The starting design was an 88-residue minibinder that laid two helices against its target, a Toprim domain-containing protein from a Candidatus Woesearchaeota archaeon. All structures and binding effects described here came from computer models of the interface and were not measured.

Target sequence: MLAANDLLRLINRLVVEQPLIIVEGKKDEASLKTLGLSNIVTLTKPLYAVVEDAARQAQIVVILTDLDSKGKELYGVLRNGLQRHGIKIDDGLRKFLLRNTPLRQIEGLATFVENLHPSD

Starting design: MSSFARLLIRETRFIIRLGKRAVKRGSPRARGVYFFLSVLRRIVRRVGRRASDAEERRRFKRLAESIDEAMDELEEVIRRQRRRRRSQ

The two are predicted to dock like this:
Amino acid sequence: MLAANDLLRLINRLVVEQPLIIVEGKKDEASLKTLGLSNIVTLTKPLYAVVEDAARQAQIVVILTDLDSKGKELYGVLRNGLQRHGIKIDDGLRKFLLRNTPLRQIEGLATFVENLHPSD
Amino acid sequence: MSSFARLLIRETRFIIRLGKRAVKRGSPRARGVYFFLSVLRRIVRRVGRRASDAEERRRFKRLAESIDEAMDELEEVIRRQRRRRRSQ
């Protein structure tokens, strides 16, 4: 499987673009910072307030809540709120992880990337 | 050489170029590039250690050295950015 190739490209693009990224908590934030992503907001406020803050500062947002059932609910609420503010949602990394990896907790992303290897 | 190894070389070289641009411009992205290069360095070193072909191992060793050089330059920019924040 060449999934490792696509993951590196997706991370590379995010490091270049440094879009605003919404994650659930500090462990998720730490994982993304290890990968060189620095424009990160955690869910420390009600979701409507997170959406309003993001809309004031960003035109494109990446939503990286966890990929389990709870994280999918949070994603839906955040996406709908952001879209009402005219914010574009970049789903590339989230969709890739859901479709191509067993990773469901964003806090594990940096380790997952660090362990990439050729899959002869 | 595997397709993963070829991609790893290409993407790493691209990030090295990004780092050199960030150094020249004093970009606020220097810290992010530094951290991503440190992740790539771990992967590059591991892939190089596991390569059975001597030429391939040398290629990855040189790539890791290029990462080190870029990270050293980025570290200087990051230090300057910390000094500016402190003086504000």

The binder's first helix followed the target helix running from Ala4 to Val16, with binder Phe4 also reaching target Leu116, His117 and Pro118. On the second helix, Phe36, Val39 and Ile43 supplied nonpolar contacts, while Arg29, Arg42 and Arg46 made polar ones.

## Round 1

Changing glycine 32 to alanine, on the second helix, was predicted to be tolerated. Glycine had only brushed target Val15 and Gly36, and the added methyl group rested against Gly36. That brought no clear gain, so the starting design remained the running best.

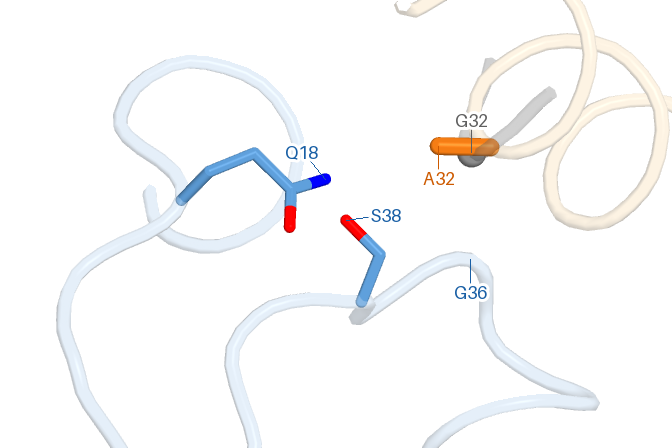
Glycine 32 to alanine near target Gln18, Gly36 and Ser38, with the old side chain in gray, the new in orange and target residues in blue. Only one of the repeated predictions is pictured each time, with dashes for its possible hydrogen bonds; some don't hold up in repeat predictions, and the text doesn't count them.

## Round 2

Phenylalanine 35 to asparagine was predicted to strengthen binding greatly. The second-helix ring had merely skimmed target Lys33, Thr34 and Gly36, whereas asparagine hydrogen-bonded to the backbone of Lys33. A small amide probably suited this exposed backbone better than a poorly buried ring. The variant became the running best.

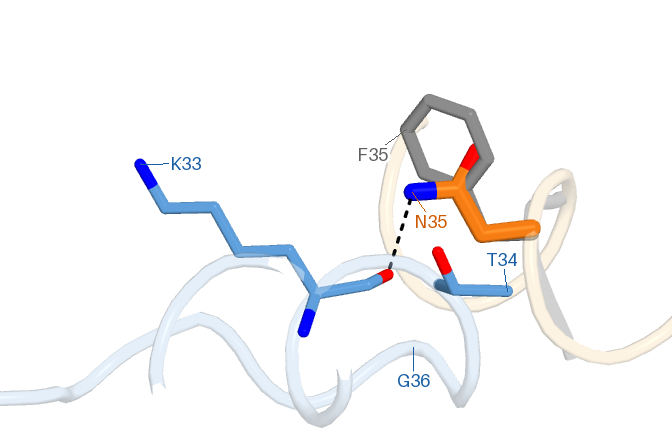
Phenylalanine 35 to asparagine beside target Lys33, Thr34 and Gly36.

## Round 3

Swapping arginine 29 for methionine left predicted binding about the same. Arginine had hydrogen-bonded to the backbone of target Val16 and leaned on Gln18, while methionine simply lay against Val16. Nonpolar contact may have offset the lost bond. The mutation was not kept.

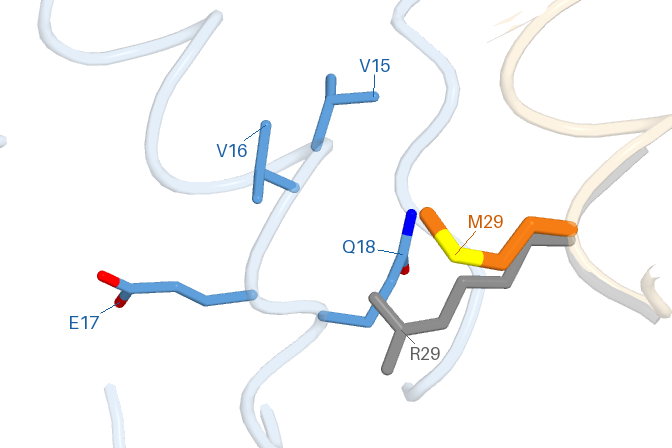
Arginine 29 to methionine near target Val16 and Gln18.

## Round 4

Together, phenylalanine 4 to isoleucine and glycine 32 to aspartate were predicted to weaken binding. The ring had nestled among target Ala4, Leu116, His117 and Pro118, but isoleucine only grazed Asn5. Asp32 gained hydrogen bonds to target Gln18 and Ser38. The lost ring contacts were a plausible cause, though neither mutation was tried alone, and both were dropped.

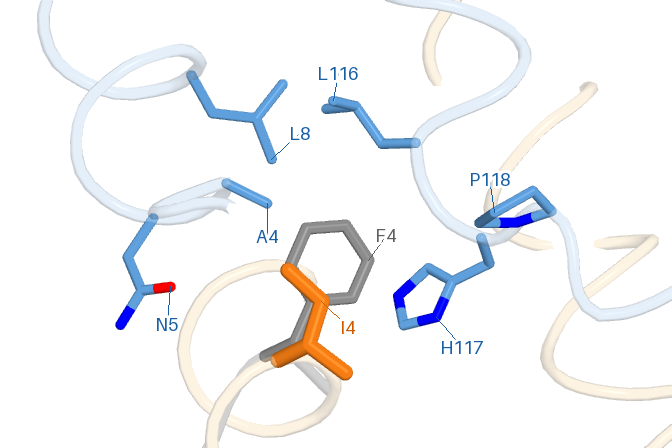
Phenylalanine 4 to isoleucine among target Ala4, Asn5, Leu116, His117 and Pro118.

## Round 5

Phenylalanine 4 to tyrosine with leucine 7 to tyrosine was predicted to be very damaging. Tyr4 held on to target Ala4 and Pro118 but lost Leu116 and His117. Leu7 had spanned target Asn5, Leu8 and Arg9, while Tyr7 reached only Asn5. The larger side chains seemed to fit the first helix's site less well, and the pair was discarded.

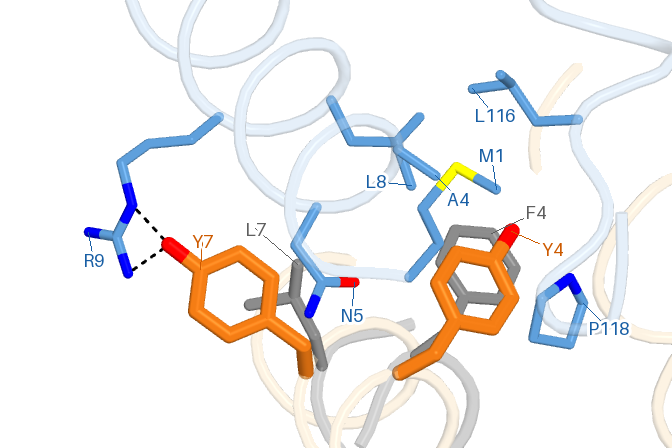
Phenylalanine 4 and leucine 7, both changed to tyrosine, near target Ala4, Asn5, Leu8, Arg9 and Pro118.

## Round 6

On its own, phenylalanine 4 to leucine was predicted to weaken binding sharply. Leucine met target Asn5 and Pro118 but gave up Ala4, Leu116 and His117, and binder Leu7 lost target Arg9. Being hydrophobic was apparently not enough here without the ring's reach and flat shape. Phe4 stayed.

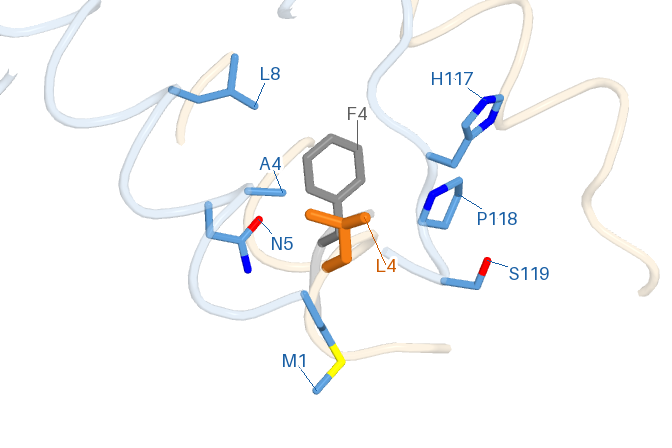
Phenylalanine 4 to leucine near target Ala4, Asn5, His117 and Pro118.

## Round 7

Replacing glycine 32 with lysine was predicted to be highly damaging. Lysine touched target Gln18, Gly36 and Ser38 and hydrogen-bonded to Ser38, far more than glycine had done. Binder Arg29 shifted from target Gln18 toward the Val15 backbone, and binder Leu7 lost target Arg9. These contacts did not readily explain so large a penalty. Lysine was set aside.

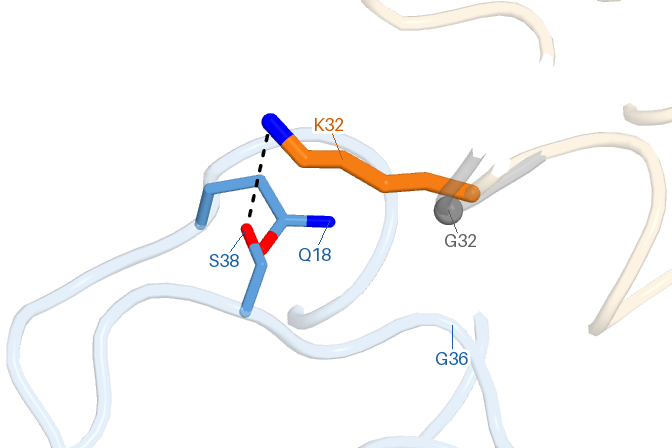
Glycine 32 to lysine beside target Gln18, Gly36 and Ser38.

## Round 8

Combining phenylalanine 4 to leucine with phenylalanine 36 to methionine was predicted to weaken binding severely. Leu4 retained only target His117 and Pro118. Phe36 had bridged target Ile11, Asn12, Val15 and Leu35, of which methionine reached just Leu35. Since Leu4 alone had already fared very poorly, the methionine's share was unclear. Neither was carried forward.

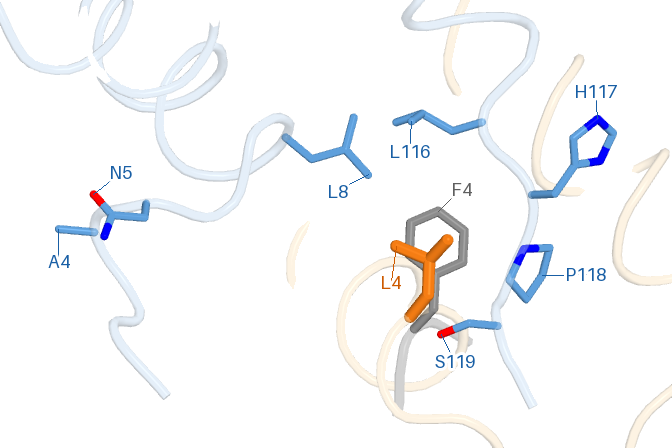
Phenylalanine 4 to leucine among target Ala4, Leu116, His117 and Pro118.

## Round 9

Arginine 46 to threonine was predicted to be tolerated. Arginine had hydrogen-bonded to the backbone of target Glu114 and Leu116 and lain along Asn115, whereas threonine made no lasting contact. Binder Arg50, a helical turn away, picked up a hydrogen bond to target His117 and may have compensated. The running best was unchanged.

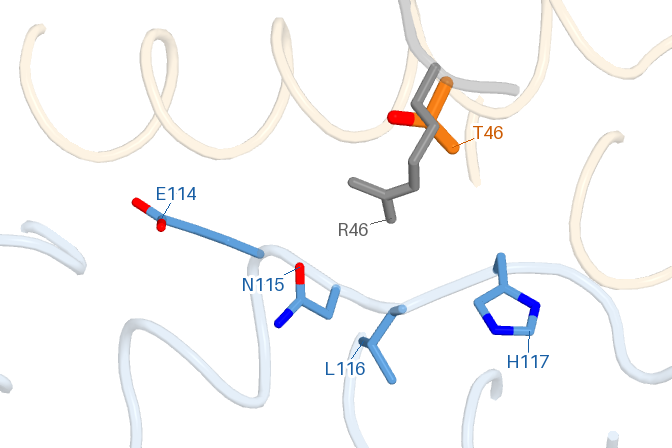
Arginine 46 to threonine near target Glu114, Asn115, Leu116 and His117.

## Round 10

Leucine 8 to phenylalanine, paired with arginine 29 to lysine, was predicted to be damaging. Lysine preserved arginine's contacts with target Val16 and Gln18. Binder Phe8 pressed on target Leu8, which the leucine had only grazed, and its backbone hydrogen-bonded to target Asn5. However, binder Phe4 lost target Leu116 and His117, hinting that the added bulk displaced it. Both mutations were dropped.

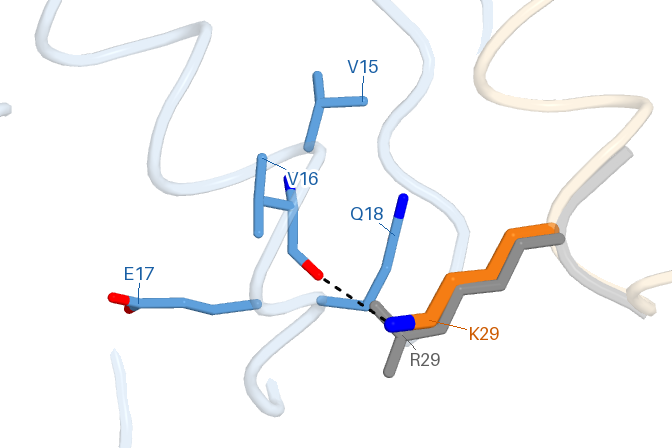
Arginine 29 to lysine beside target Val16 and Gln18.

## Round 11

Arginine 29 to methionine and valine 39 to threonine were jointly predicted to weaken binding. Met29 again traded its polar bond for contact with target Val16. Thr39 hydrogen-bonded to the backbone of target Thr34 but lost valine's snug fit against Thr34, Leu35 and Glu114. Because Met29 alone had been tolerated, the hydroxyl in this nonpolar spot was the likelier problem. The pair was not kept.

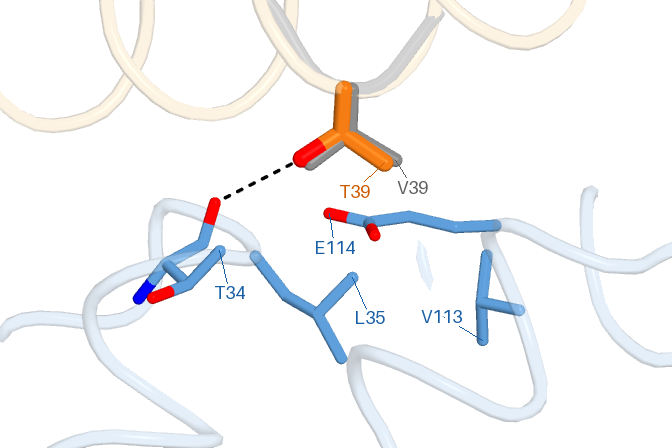
Valine 39 to threonine among target Thr34, Leu35 and Glu114.

## Round 12

Mutating leucine 8 to histidine was predicted to weaken binding substantially. Histidine made fuller contact with target Leu8, but binder Phe4 lost target Leu116. As in round 10, a ring here seemed to unsettle Phe4, and this one also put polar atoms against a hydrophobic neighbor. The binder kept its leucine.

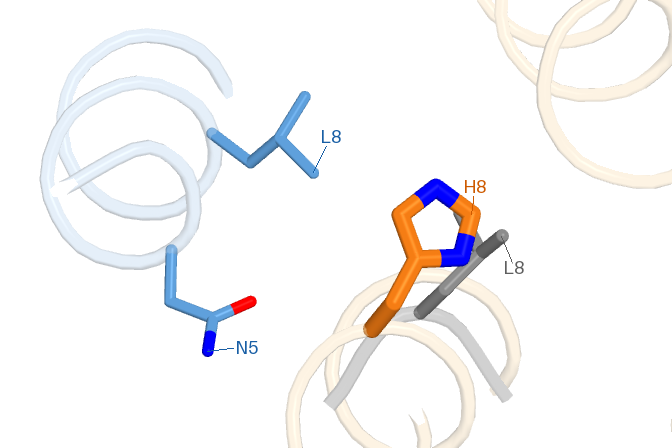
Binder leucine 8 to histidine near target Asn5 and Leu8.

## Round 13

Valine 47 to tyrosine, farther along the second helix, was predicted to be damaging. Both side chains rested on target Pro118, so the ring found no new partner. Elsewhere, binder Phe14 gained target Asn12 while binder Leu7 lost target Arg9, leaving no clear explanation. Valine was retained.

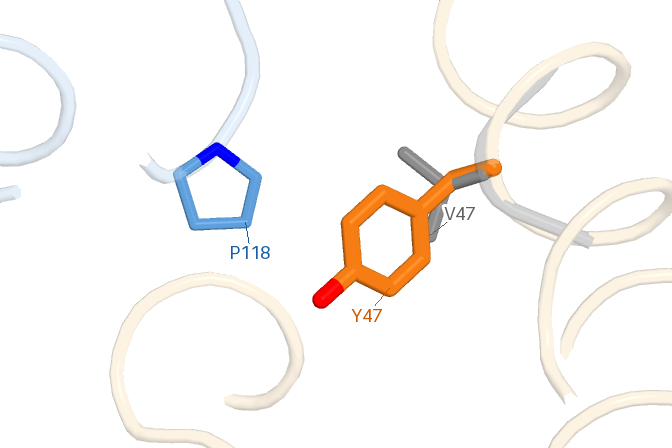
Valine 47 to tyrosine beside target Pro118.

## Round 14

Glycine 32 to threonine plus arginine 46 to leucine was predicted to be severely damaging. The variant could not be placed reliably on the target, so its contacts were unknown. Leucine could not have made arginine's hydrogen bonds to the target Glu114 and Leu116 backbone, but losing those had been tolerated in round 9. Branched threonine might have fitted poorly by target Gly36. The cause stayed unresolved, and both were discarded.

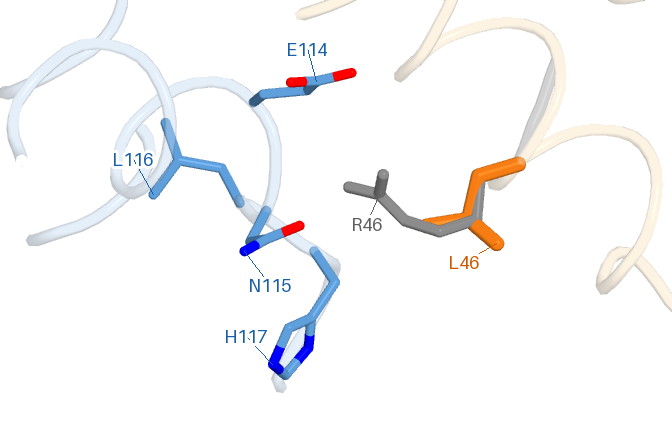
Arginine 46 to leucine near target Glu114, Asn115 and Leu116, with the variant laid onto the earlier design's pose.

## Round 15

Glutamate 11 to histidine with phenylalanine 36 to glutamate was predicted to weaken binding drastically. Again, no trustworthy arrangement emerged. Glu11 had hydrogen-bonded to target Asn12, and Phe36 had covered target Ile11, Val15 and Leu35. A charge on that greasy patch would probably be costly, though the two effects could not be separated. The running best stood.

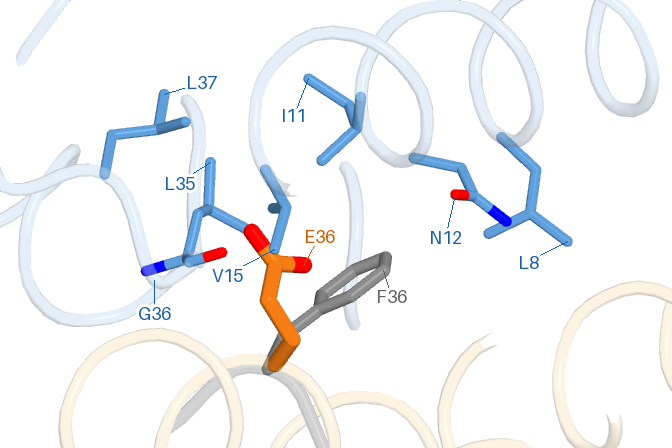
Phenylalanine 36 to glutamate near target Ile11, Asn12, Val15 and Leu35, with the variant laid onto the earlier design's pose.

## Round 16

Changing phenylalanine 4 to glutamine and leucine 7 to alanine was predicted to be damaging. Gln4 left the ring's site for target Asp120, making a backbone hydrogen bond to Asn5. Ala7 kept target Asn5 but lost Leu8 and Arg9. A new salt bridge between binder Glu11 and target Arg9 apparently could not replace the nonpolar contact, and neither mutation was kept.

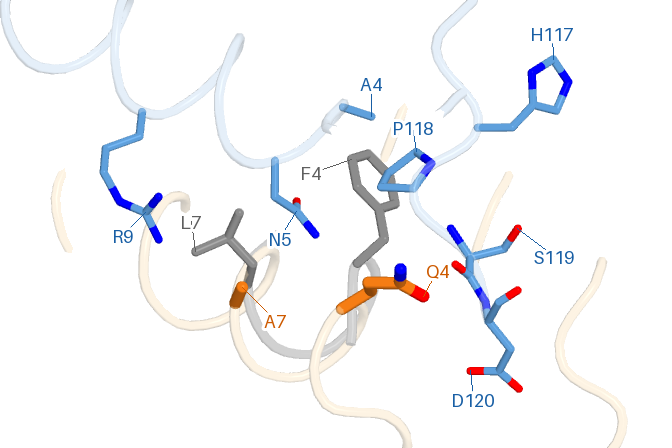
Phenylalanine 4 to glutamine and leucine 7 to alanine near target Ala4, Asn5, Arg9, Pro118 and Asp120.

## Round 17

Arginine 42 to tyrosine was predicted to be tolerated. The ring lay against target Glu114 as arginine had, but without the salt bridge. That charge pair may have been worth little, as is common near solvent. With nothing gained, arginine stayed.

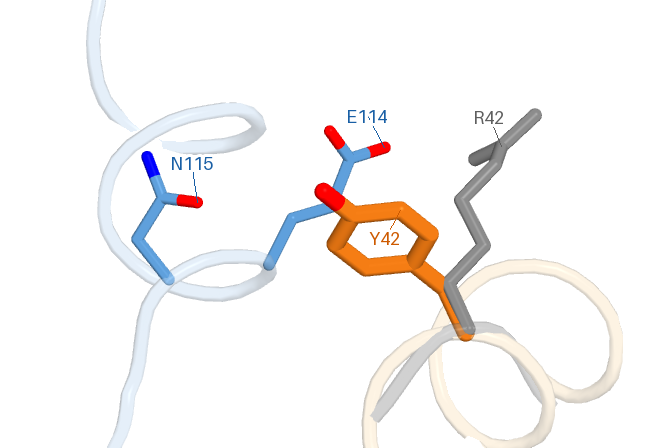
Arginine 42 to tyrosine beside target Glu114 and Asn115.

## Round 18

Glutamate 11 to glutamine together with glycine 32 to asparagine was predicted to be advantageous. Gln11 exchanged a hydrogen bond to target Asn12 for broader contact with Leu8, Arg9 and Asn12. Asn32 settled against target Gln18 and Gly36, hydrogen-bonding to Ser38 and the Gly36 backbone. A short, neutral amide may have suited these loops, but either mutation could have supplied the gain. Both joined Asn35 in the new running best.

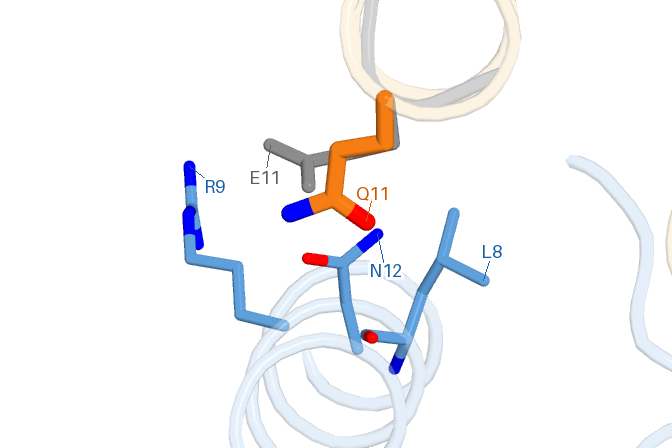
Glutamate 11 to glutamine beside target Leu8, Arg9 and Asn12.

## Round 19

Arginine 29 to leucine, with asparagine 32 back to glycine, was predicted to weaken binding. Leu29 still touched target Gln18 but lost the bond to the Val16 backbone. Gly32 surrendered asparagine's hydrogen bonds and only brushed target Gly36. The earlier tolerance of Met29 suggested that Asn32 mattered, although leucine was never tried alone. Neither mutation was adopted.

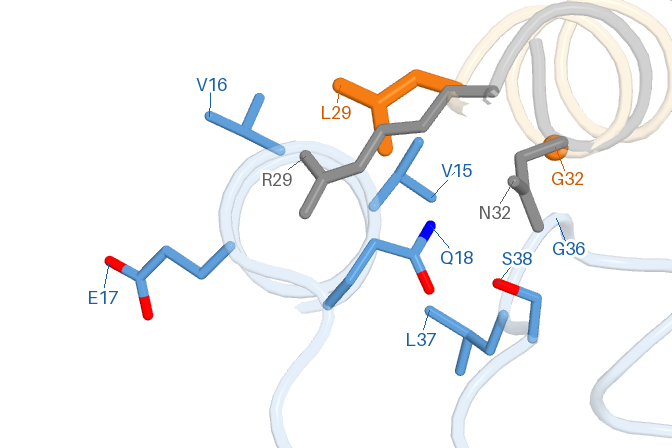
Asparagine 32 to glycine and arginine 29 to leucine near target Val16, Gln18, Gly36 and Ser38.

## The resulting design

The best design overall came from round 18 and carried glutamate 11 to glutamine, glycine 32 to asparagine and phenylalanine 35 to asparagine. It was predicted to bind far more strongly than the start, with a confidently modelled interface.

Final design: MSSFARLLIRQTRFIIRLGKRAVKRGSPRARNVYNFLSVLRRIVRRVGRRASDAEERRRFKRLAESIDEAMDELEEVIRRQRRRRRSQ

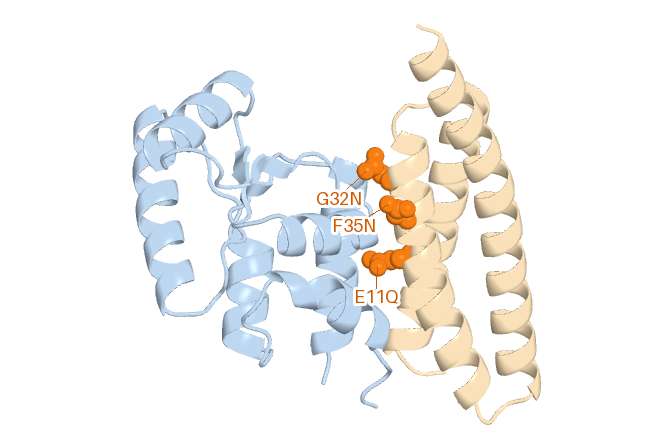
The whole final complex, with the target in pale blue, the binder in pale orange and the side chains that differ from the start as orange spheres.

## What this target wants

The predictions favored a nonpolar core bordered by neutral amides. Binder position 4 did best with phenylalanine, spanning target Ala4, Leu8 and the Leu116 to Pro118 loop. Phe36 covered target Ile11, Val15 and Leu35, supported by binder Leu7, Val39 and Ile43, though changes at 7, 36 and 39 came only in pairs and 43 was never varied.

Around that core, the clearest predicted gain was asparagine at binder position 35, bonding to the target Lys33 backbone. Gln11 and Asn32 were favored as a pair. Binder arginines 29, 42 and 46 each accepted a replacement, so their polar bonds looked individually dispensable.

The predictions argued against replacing either core phenylalanine, making binder position 39 polar, adding rings at 8 or 47, and putting lysine at 32. New hydrogen bonds appeared most useful when the nonpolar core stayed intact.